Client: The target is mycobacterial persistence regulator A from Betaproteobacteria, possibly just one domain of it, and the binder is a nanobody.

Target sequence: MVMIADDSKVVRVKTSRLLTAHRYQVLMAEDGLDAARQIEISAPDVLVTDVDMPGMNGLQLSRQLRDNPRTAHLPIIMVTSDNEQLRADAAAAGVNVVLGKPYPEEQLISHIQQLLRSQAGA

Starting nanobody: DVQLVESGGGLVQAGGSLRLSCAASGFTFSSANMYWGRQAPGKGREWVSGITSRTGSTAYASSVKGRFTISRDNAKNTLYLQMNNLKPEDTALYYCVKSEMVYDPSTGIYLPISYWGQGTQVTVSS

The two are predicted to dock like this:
Amino acid sequence: MVMIADDSKVVRVKTSRLLTAHRYQVLMAEDGLDAARQIEISAPDVLVTDVDMPGMNGLQLSRQLRDNPRTAHLPIIMVTSDNEQLRADAAAAGVNVVLGKPYPEEQLISHIQQLLRSQAGA
Amino acid sequence: DVQLVESGGGLVQAGGSLRLSCAASGFTFSSANMYWGRQAPGKGREWVSGITSRTGSTAYASSVKGRFTISRDNAKNTLYLQMNNLKPEDTALYYCVKSEMVYDPSTGIYLPISYWGQGTQVTVSS
Repeated sequence: MVMIADDSKVVRVKTSRLLTAHRYQVLMAEDGLDAARQIEISAPDVLVTDVDMPGMNGLQLSRQLRDNPRTAHLPIIMVTSDNEQLRADAAAAGVNVVLGKPYPEEQLISHIQQLLRSQAGA
Repeated sequence: DVQLVESGGGLVQAGGSLRLSCAASGFTFSSANMYWGRQAPGKGREWVSGITSRTGSTAYASSVKGRFTISRDNAKNTLYLQMNNLKPEDTALYYCVKSEMVYDPSTGIYLPISYWGQGTQVTVSS
């Protein structure tokens, strides 16, 4: 189960098609508040979030998840138009992976697989 | 080196109570998020309850909420799980777990790495 949080419908649909092609079940959230609400009901195995979202941005979402014992270990991939300060802010918020746009589709899949393997092989 | 040593398991009749303890060493316990996991025969690992270090917030799996209570004693480096009104389906090997984020310079990512104790067996007879 992989959740996609992004305020762009085009990006949500494109990313969902990629993940579904690799046999992942997909949940979609239209922004950070929607993602937080859905995660409270049922947490995904991995969150793929954009940084720039209205209301609650990706950094705020990540911090909130890390403060909740149920989701404190949820792997988070943050997709962004990348800069050095944002990478530092992402690390401070507890983000596992920062993936710069545009990214090779196989790179996203590889990161998801690596994060899932690390939790299973503990 | 991280060490987690669980104790307090045993055989108990349905409706009974047990208190599990986890003695922790090799890290700054007061700064660590901790949780209890369990594995029943023939099943995968299940998250049972967690407690954060920063806020002391607790959470429980729906199957144990209202019956189990997680707590920590930072002065004694010990994590606890009070289990009340035990049911046969609670029968499992119970693990103390410390989780952390470890930077992997070869990939540039932060990996969630978990350290598990040896486990303590809880058996609930009907």

Where do they meet?

Consultant: Numbering each chain sequentially, the nanobody's CDR2 faces target D67 and P69, while CDR3 reaches target H73, N96 and a helix carrying Q114, S118 and Q119. The structures and outcomes here are all computed, with no binding measured.

Client: In the nanobody's CDR2, S57 rests against target P69. What does S57→T do?

Consultant: It is predicted to be tolerated. Threonine keeps that contact, and its extra methyl seems to add little. The starting sequence remains the working design.

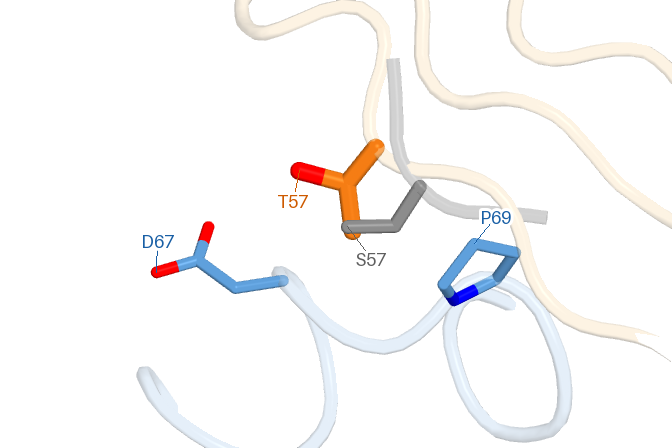
S57→T beside target D67 and P69, with the old side chain gray, the new one orange and target residues blue. These views use one predicted model apiece and draw its polar contacts as dashes; the text counts only contacts that most of the models share.

Client: Y110 in CDR3 lies against target N96 and hydrogen-bonds with it, including backbone to backbone. What about Y110→N?

Consultant: This mutant comes out behind in the prediction, with no reliable placement on the target. Asparagine can offer the same backbone bonds, so the missing ring is the likely cause.

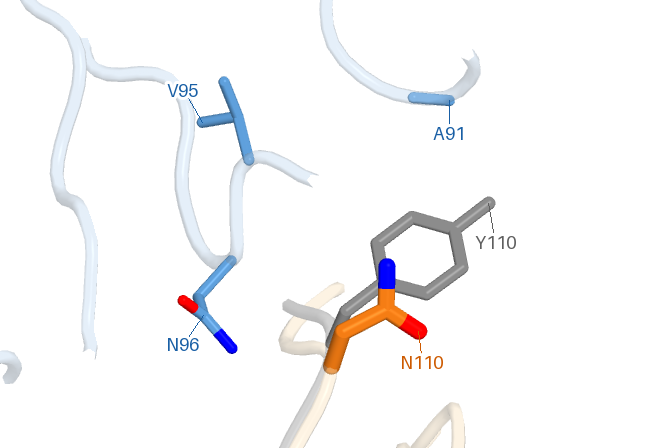
Y110→N with target A91, V95 and N96.

Client: R54 in CDR2 forms a salt bridge with target D67. And R54→F?

Consultant: The change is predicted to be damaging, and the binding position becomes uncertain. A hydrophobic ring may be a poor neighbor for that charged side chain.

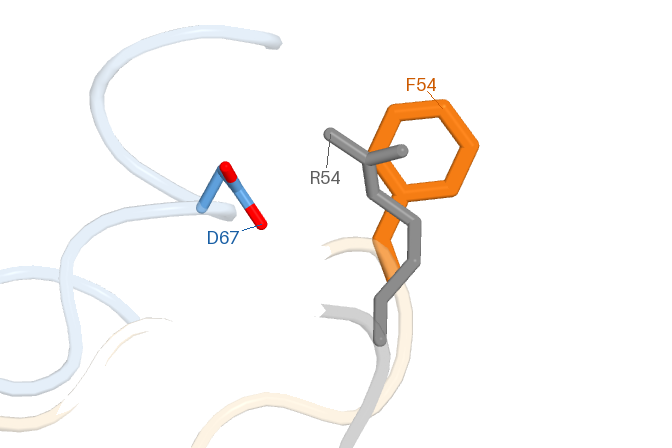
R54→F beside target D67.

Client: Back at the tyrosine on target N96, how does Y110→S fare?

Consultant: It falls behind in the prediction, without a dependable fit. Serine retains a hydroxyl but probably offers too little packing surface.

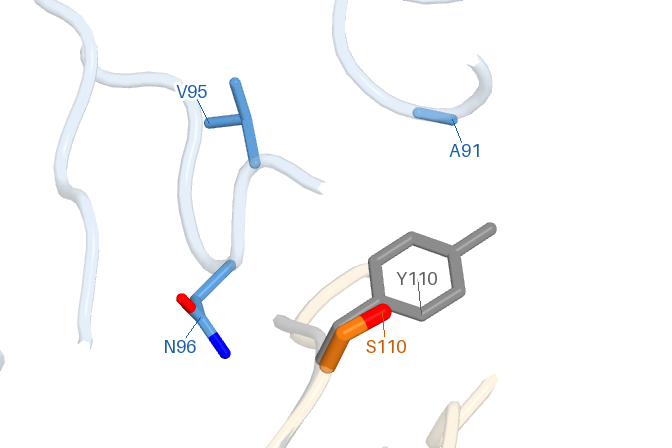
Y110→S with target A91, V95 and N96.

Client: P112 in CDR3 touches target Q119, and its backbone hydrogen-bonds to target S118. What happens with P112→K?

Consultant: Lysine is predicted to be damaging, leaving the complex ill-defined. Losing proline's rigidity with nothing to compensate could explain that.

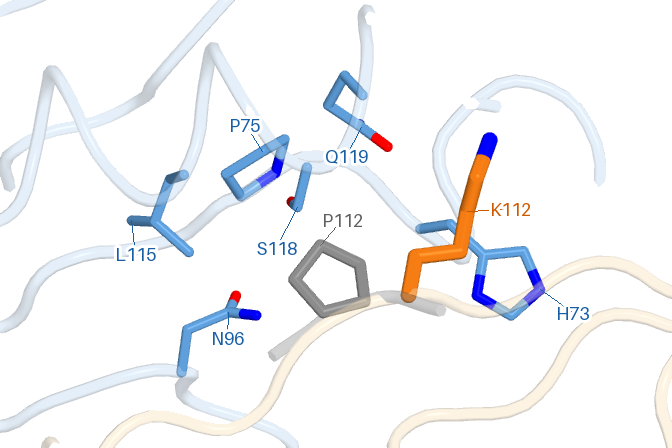
P112→K among target H73, N96, S118 and Q119.

Client: And P112→Q, at that same contact with target S118 and Q119?

Consultant: That comes out level in the prediction, so proline stays. Glutamine reaches elsewhere, touching target H73 and hydrogen-bonding to the backbone of target A72. Binder Y35, T52 and M101 pick up target P69, D67 and N96 respectively, while binder L111 loses target Q114. The gains may offset the losses.

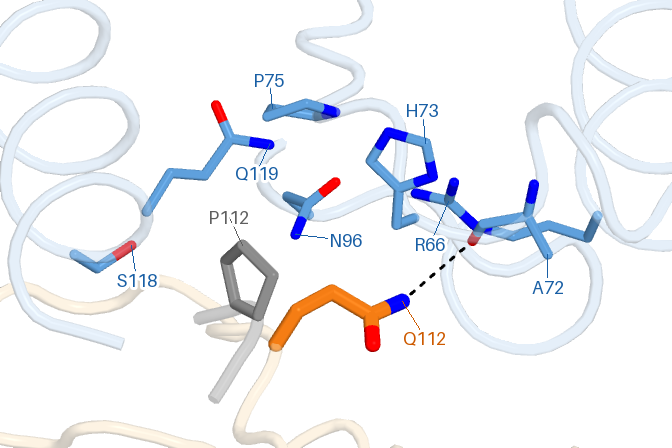
P112→Q among target A72, H73, S118 and Q119.

Client: Next door, L111 lies against target Q114 and S118. What of L111→G?

Consultant: The mutant comes out far behind in the prediction and finds no convincing position. Glycine removes the side chain covering the helix and probably loosens the loop too.

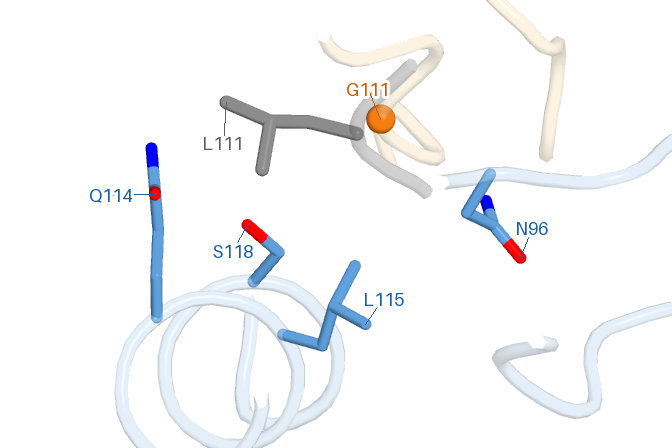
L111→G facing target Q114, L115 and S118.

Client: Y35 in CDR1 contacts target H73. How about Y35→I?

Consultant: Isoleucine is predicted to be tolerated but is not kept. It makes no consistent contact with the target, suggesting that the tyrosine contributes little.

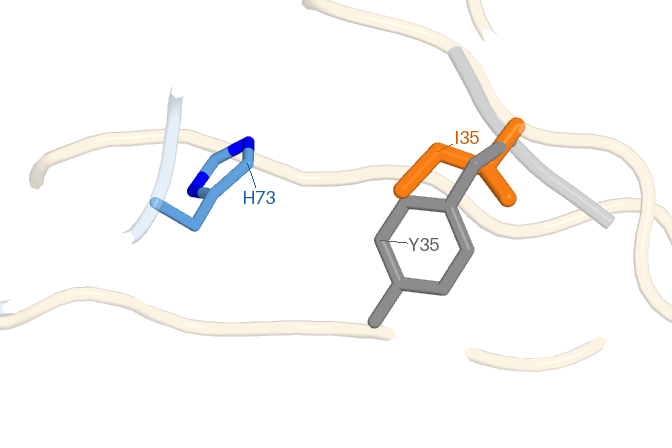
Y35→I near target H73.

Client: Returning to the proline by target S118 and Q119, what does P112→G do?

Consultant: It comes out behind in the prediction, with its placement unresolved. Glycine presumably adds flexibility without glutamine's replacement contacts.

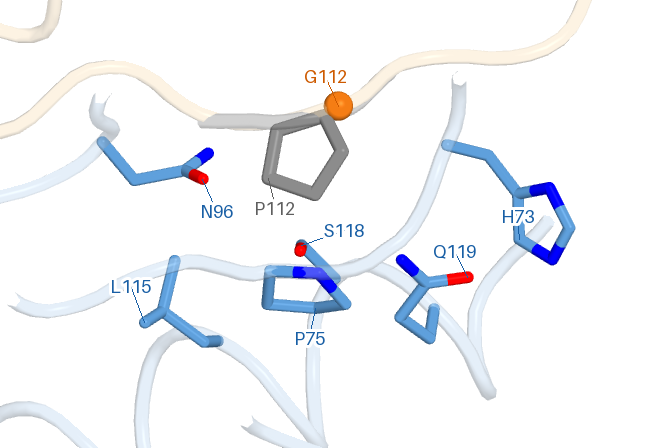
P112→G among target H73, L115, S118 and Q119.

Client: T52 in CDR2 sits against target P69. What about T52→V?

Consultant: Valine comes out ahead in the prediction and enters the working design. It touches target D67 as well as P69, and framework residue W47 of the binder now reaches P69 too. Swapping a hydroxyl for a methyl plausibly suits proline's nonpolar ring.

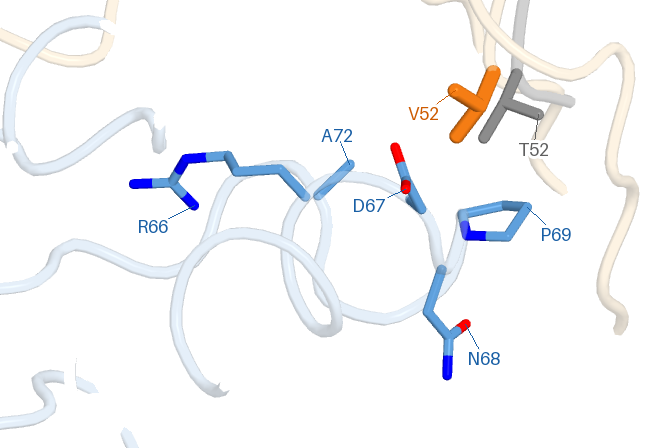
T52→V beside target D67 and P69.

Client: In that design, M101 in CDR3 leans on target R66 and H73. And M101→R?

Consultant: This is predicted to be advantageous and is carried forward. Arginine touches target G94 and hydrogen-bonds to the backbone of target A91, G94 and V95, which may outweigh the positive charge of nearby target R66. Binder P112 also settles against target S118, while binder S99 loses its packing on target H73.

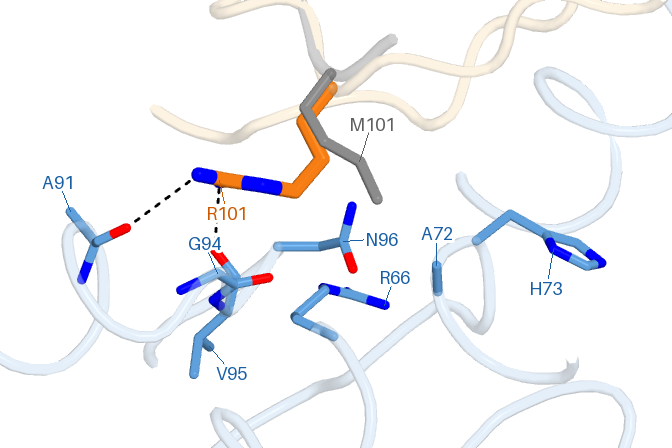
M101→R with target R66, H73, A91, G94 and V95.

Client: Consider Y35→R + G50→R + I109→F + I113→L. Binder Y35 now has no regular partner, G50 grazes target P69, I109 rests on target V97, and I113 skims target S118.

Consultant: Together they are predicted to be severely damaging, with no trustworthy arrangement of the complex. Added bulk or charge could be responsible, but no single change can be blamed.

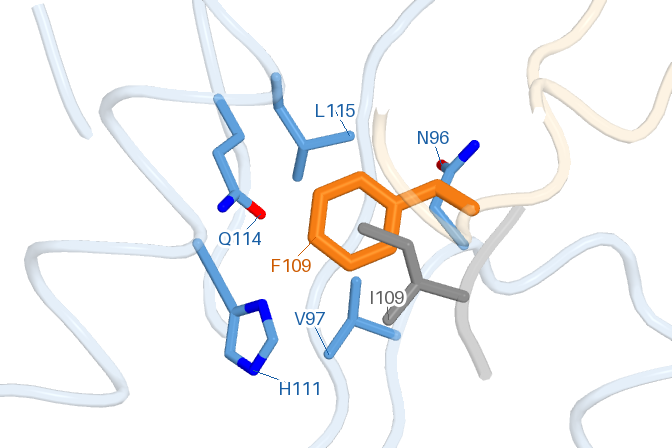
I109→F near target V97, H111 and Q114.

Client: What about R54→Y + R101→K + T107→V + S114→Y? Binder R54 pairs with target D67, R101 bonds to the backbone around target G94, T107 has no lasting contact, and S114 brushes target A122.

Consultant: The prediction puts this mutant far behind, and where it sits is unclear. It again places a ring by target D67, and lysine has fewer hydrogen-bond donors than arginine, but the effects cannot be separated.

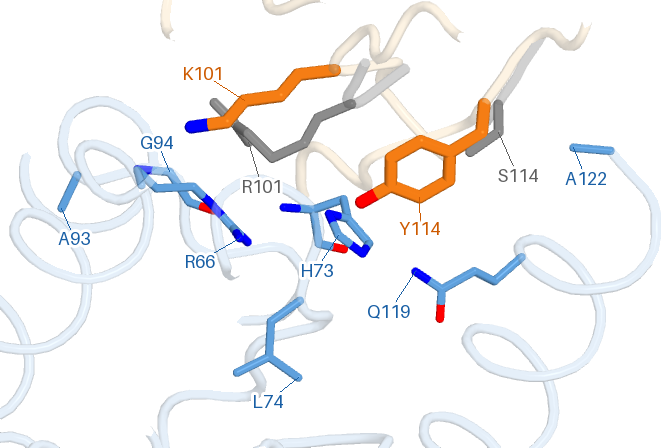
R101→K and S114→Y, overlaid on the earlier design's pose, with target R66, G94, Q119 and A122.

Client: S99 in CDR3 now only just reaches target H73. What does S99→T do?

Consultant: Threonine comes out ahead in the prediction and joins the working design. It lies against target H73, probably thanks to the added methyl. Binder R101 loses its bonds to target A91 and V95, so those appear dispensable.

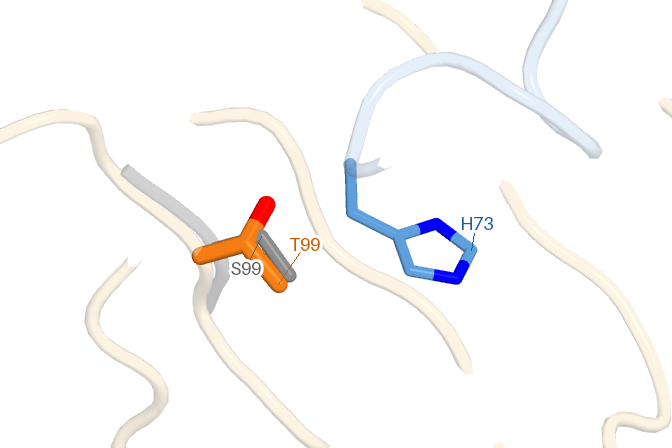
S99→T beside target H73.

Client: Take R54→E + T58→I + L111→Y + I113→Y. Binder R54 has its salt bridge to target D67, T58 lightly touches target P69, L111 covers target Q114 and S118, and I113 has only glancing contact with S118.

Consultant: The set is predicted to be advantageous, and the working design takes all four. Both tyrosines lie against target S118, and binder P112 gains a backbone-to-backbone hydrogen bond with target Q119. Binder I58 still just grazes P69, while E54 puts a like charge near D67, so the salt bridge is not essential here. Better coverage of the helix may explain the result, though no change earns individual credit.

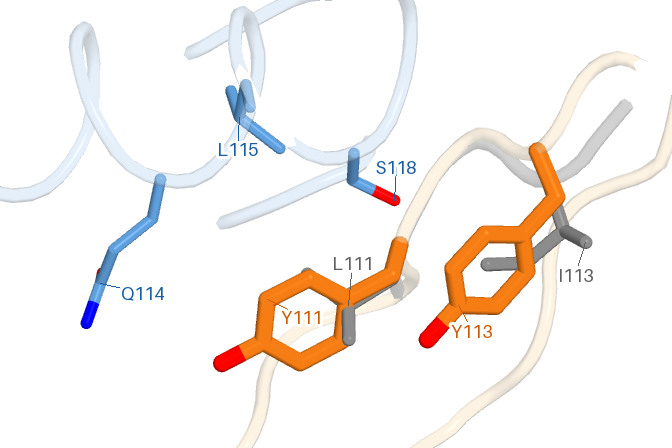
L111→Y and I113→Y facing target Q114, L115 and S118.

Client: Binder Y110 now touches target A91 as well as N96, with its backbone bonds intact. How does Y110→L fare?

Consultant: It comes out behind in the prediction. Leucine keeps those bonds and touches target G94, V95 and N96, but loses A91. Binder R101 gains a bond to the backbone of target A72, while binder Y111 leaves target S118. Tyrosine's longer, flat side chain seems to fit better.

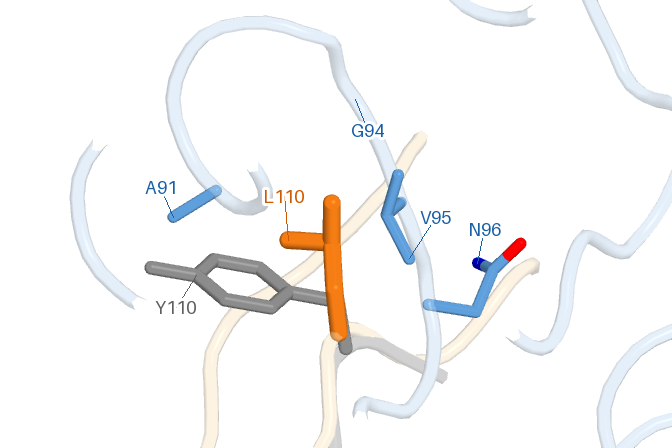
Y110→L with target A91, G94, V95 and N96.

Client: And Y110→P, at that same contact with target A91 and N96?

Consultant: Proline is predicted to be highly damaging, with no credible docking position. It lacks both the aromatic ring and the backbone NH, so it probably disrupts packing and hydrogen bonding together.

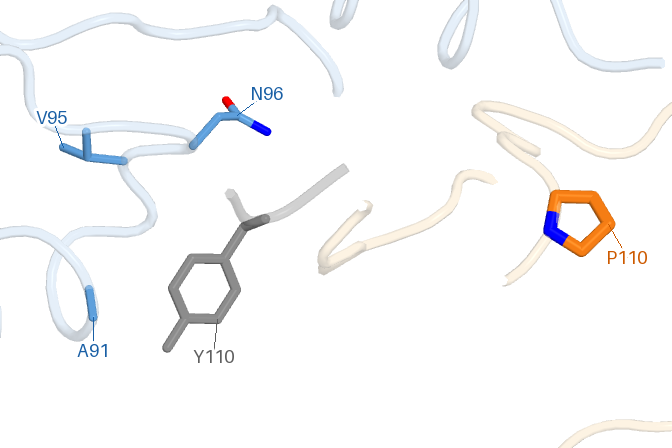
Y110→P, overlaid on the earlier design's pose, with target A91, V95 and N96.

Client: Which design is best overall?

Consultant: The one carrying T52→V + R54→E + T58→I + S99→T + M101→R + L111→Y + I113→Y. It comes out far ahead of the start in the prediction, with a confidently modelled interface.

Final sequence: DVQLVESGGGLVQAGGSLRLSCAASGFTFSSANMYWGRQAPGKGREWVSGIVSETGSIAYASSVKGRFTISRDNAKNTLYLQMNNLKPEDTALYYCVKTERVYDPSTGIYYPYSYWGQGTQVTVSS

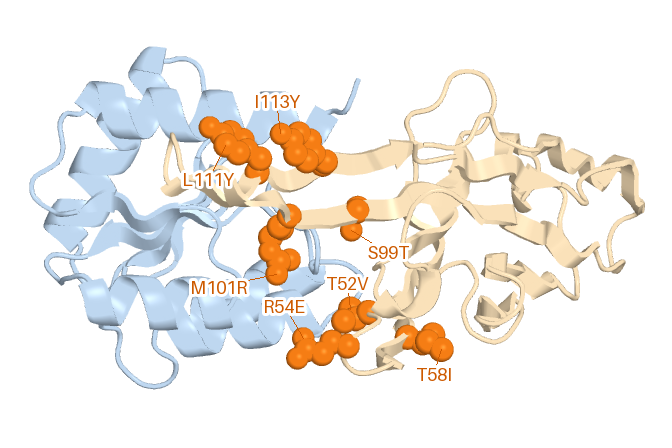
The final complex, with the target pale blue, the binder pale orange and side chains that differ from the start as orange spheres.

Client: So what does this target want from a binder?

Consultant: The predictions favor tyrosine at binder position 110, lying against target A91 and N96 with its backbone bonded to N96. Along the helix carrying target S118 and Q119, they favor proline at 112, though glutamine is tolerated, flanked by substantial side chains such as the tyrosines at 111 and 113. Binder I109 extends this patch to target V97 and H111.

Around target P69 and H73, they favor modest nonpolar packing: valine at binder position 52, supported by W47, and threonine at 99. Arginine is preferred to methionine at 101, although its early backbone bonds do not persist and it ends up against target R66, so the reason is uncertain.

On the binder, the predictions argue against small polar residues, leucine or proline at 110, glycine at 111 or 112, lysine at 112 and phenylalanine at 54.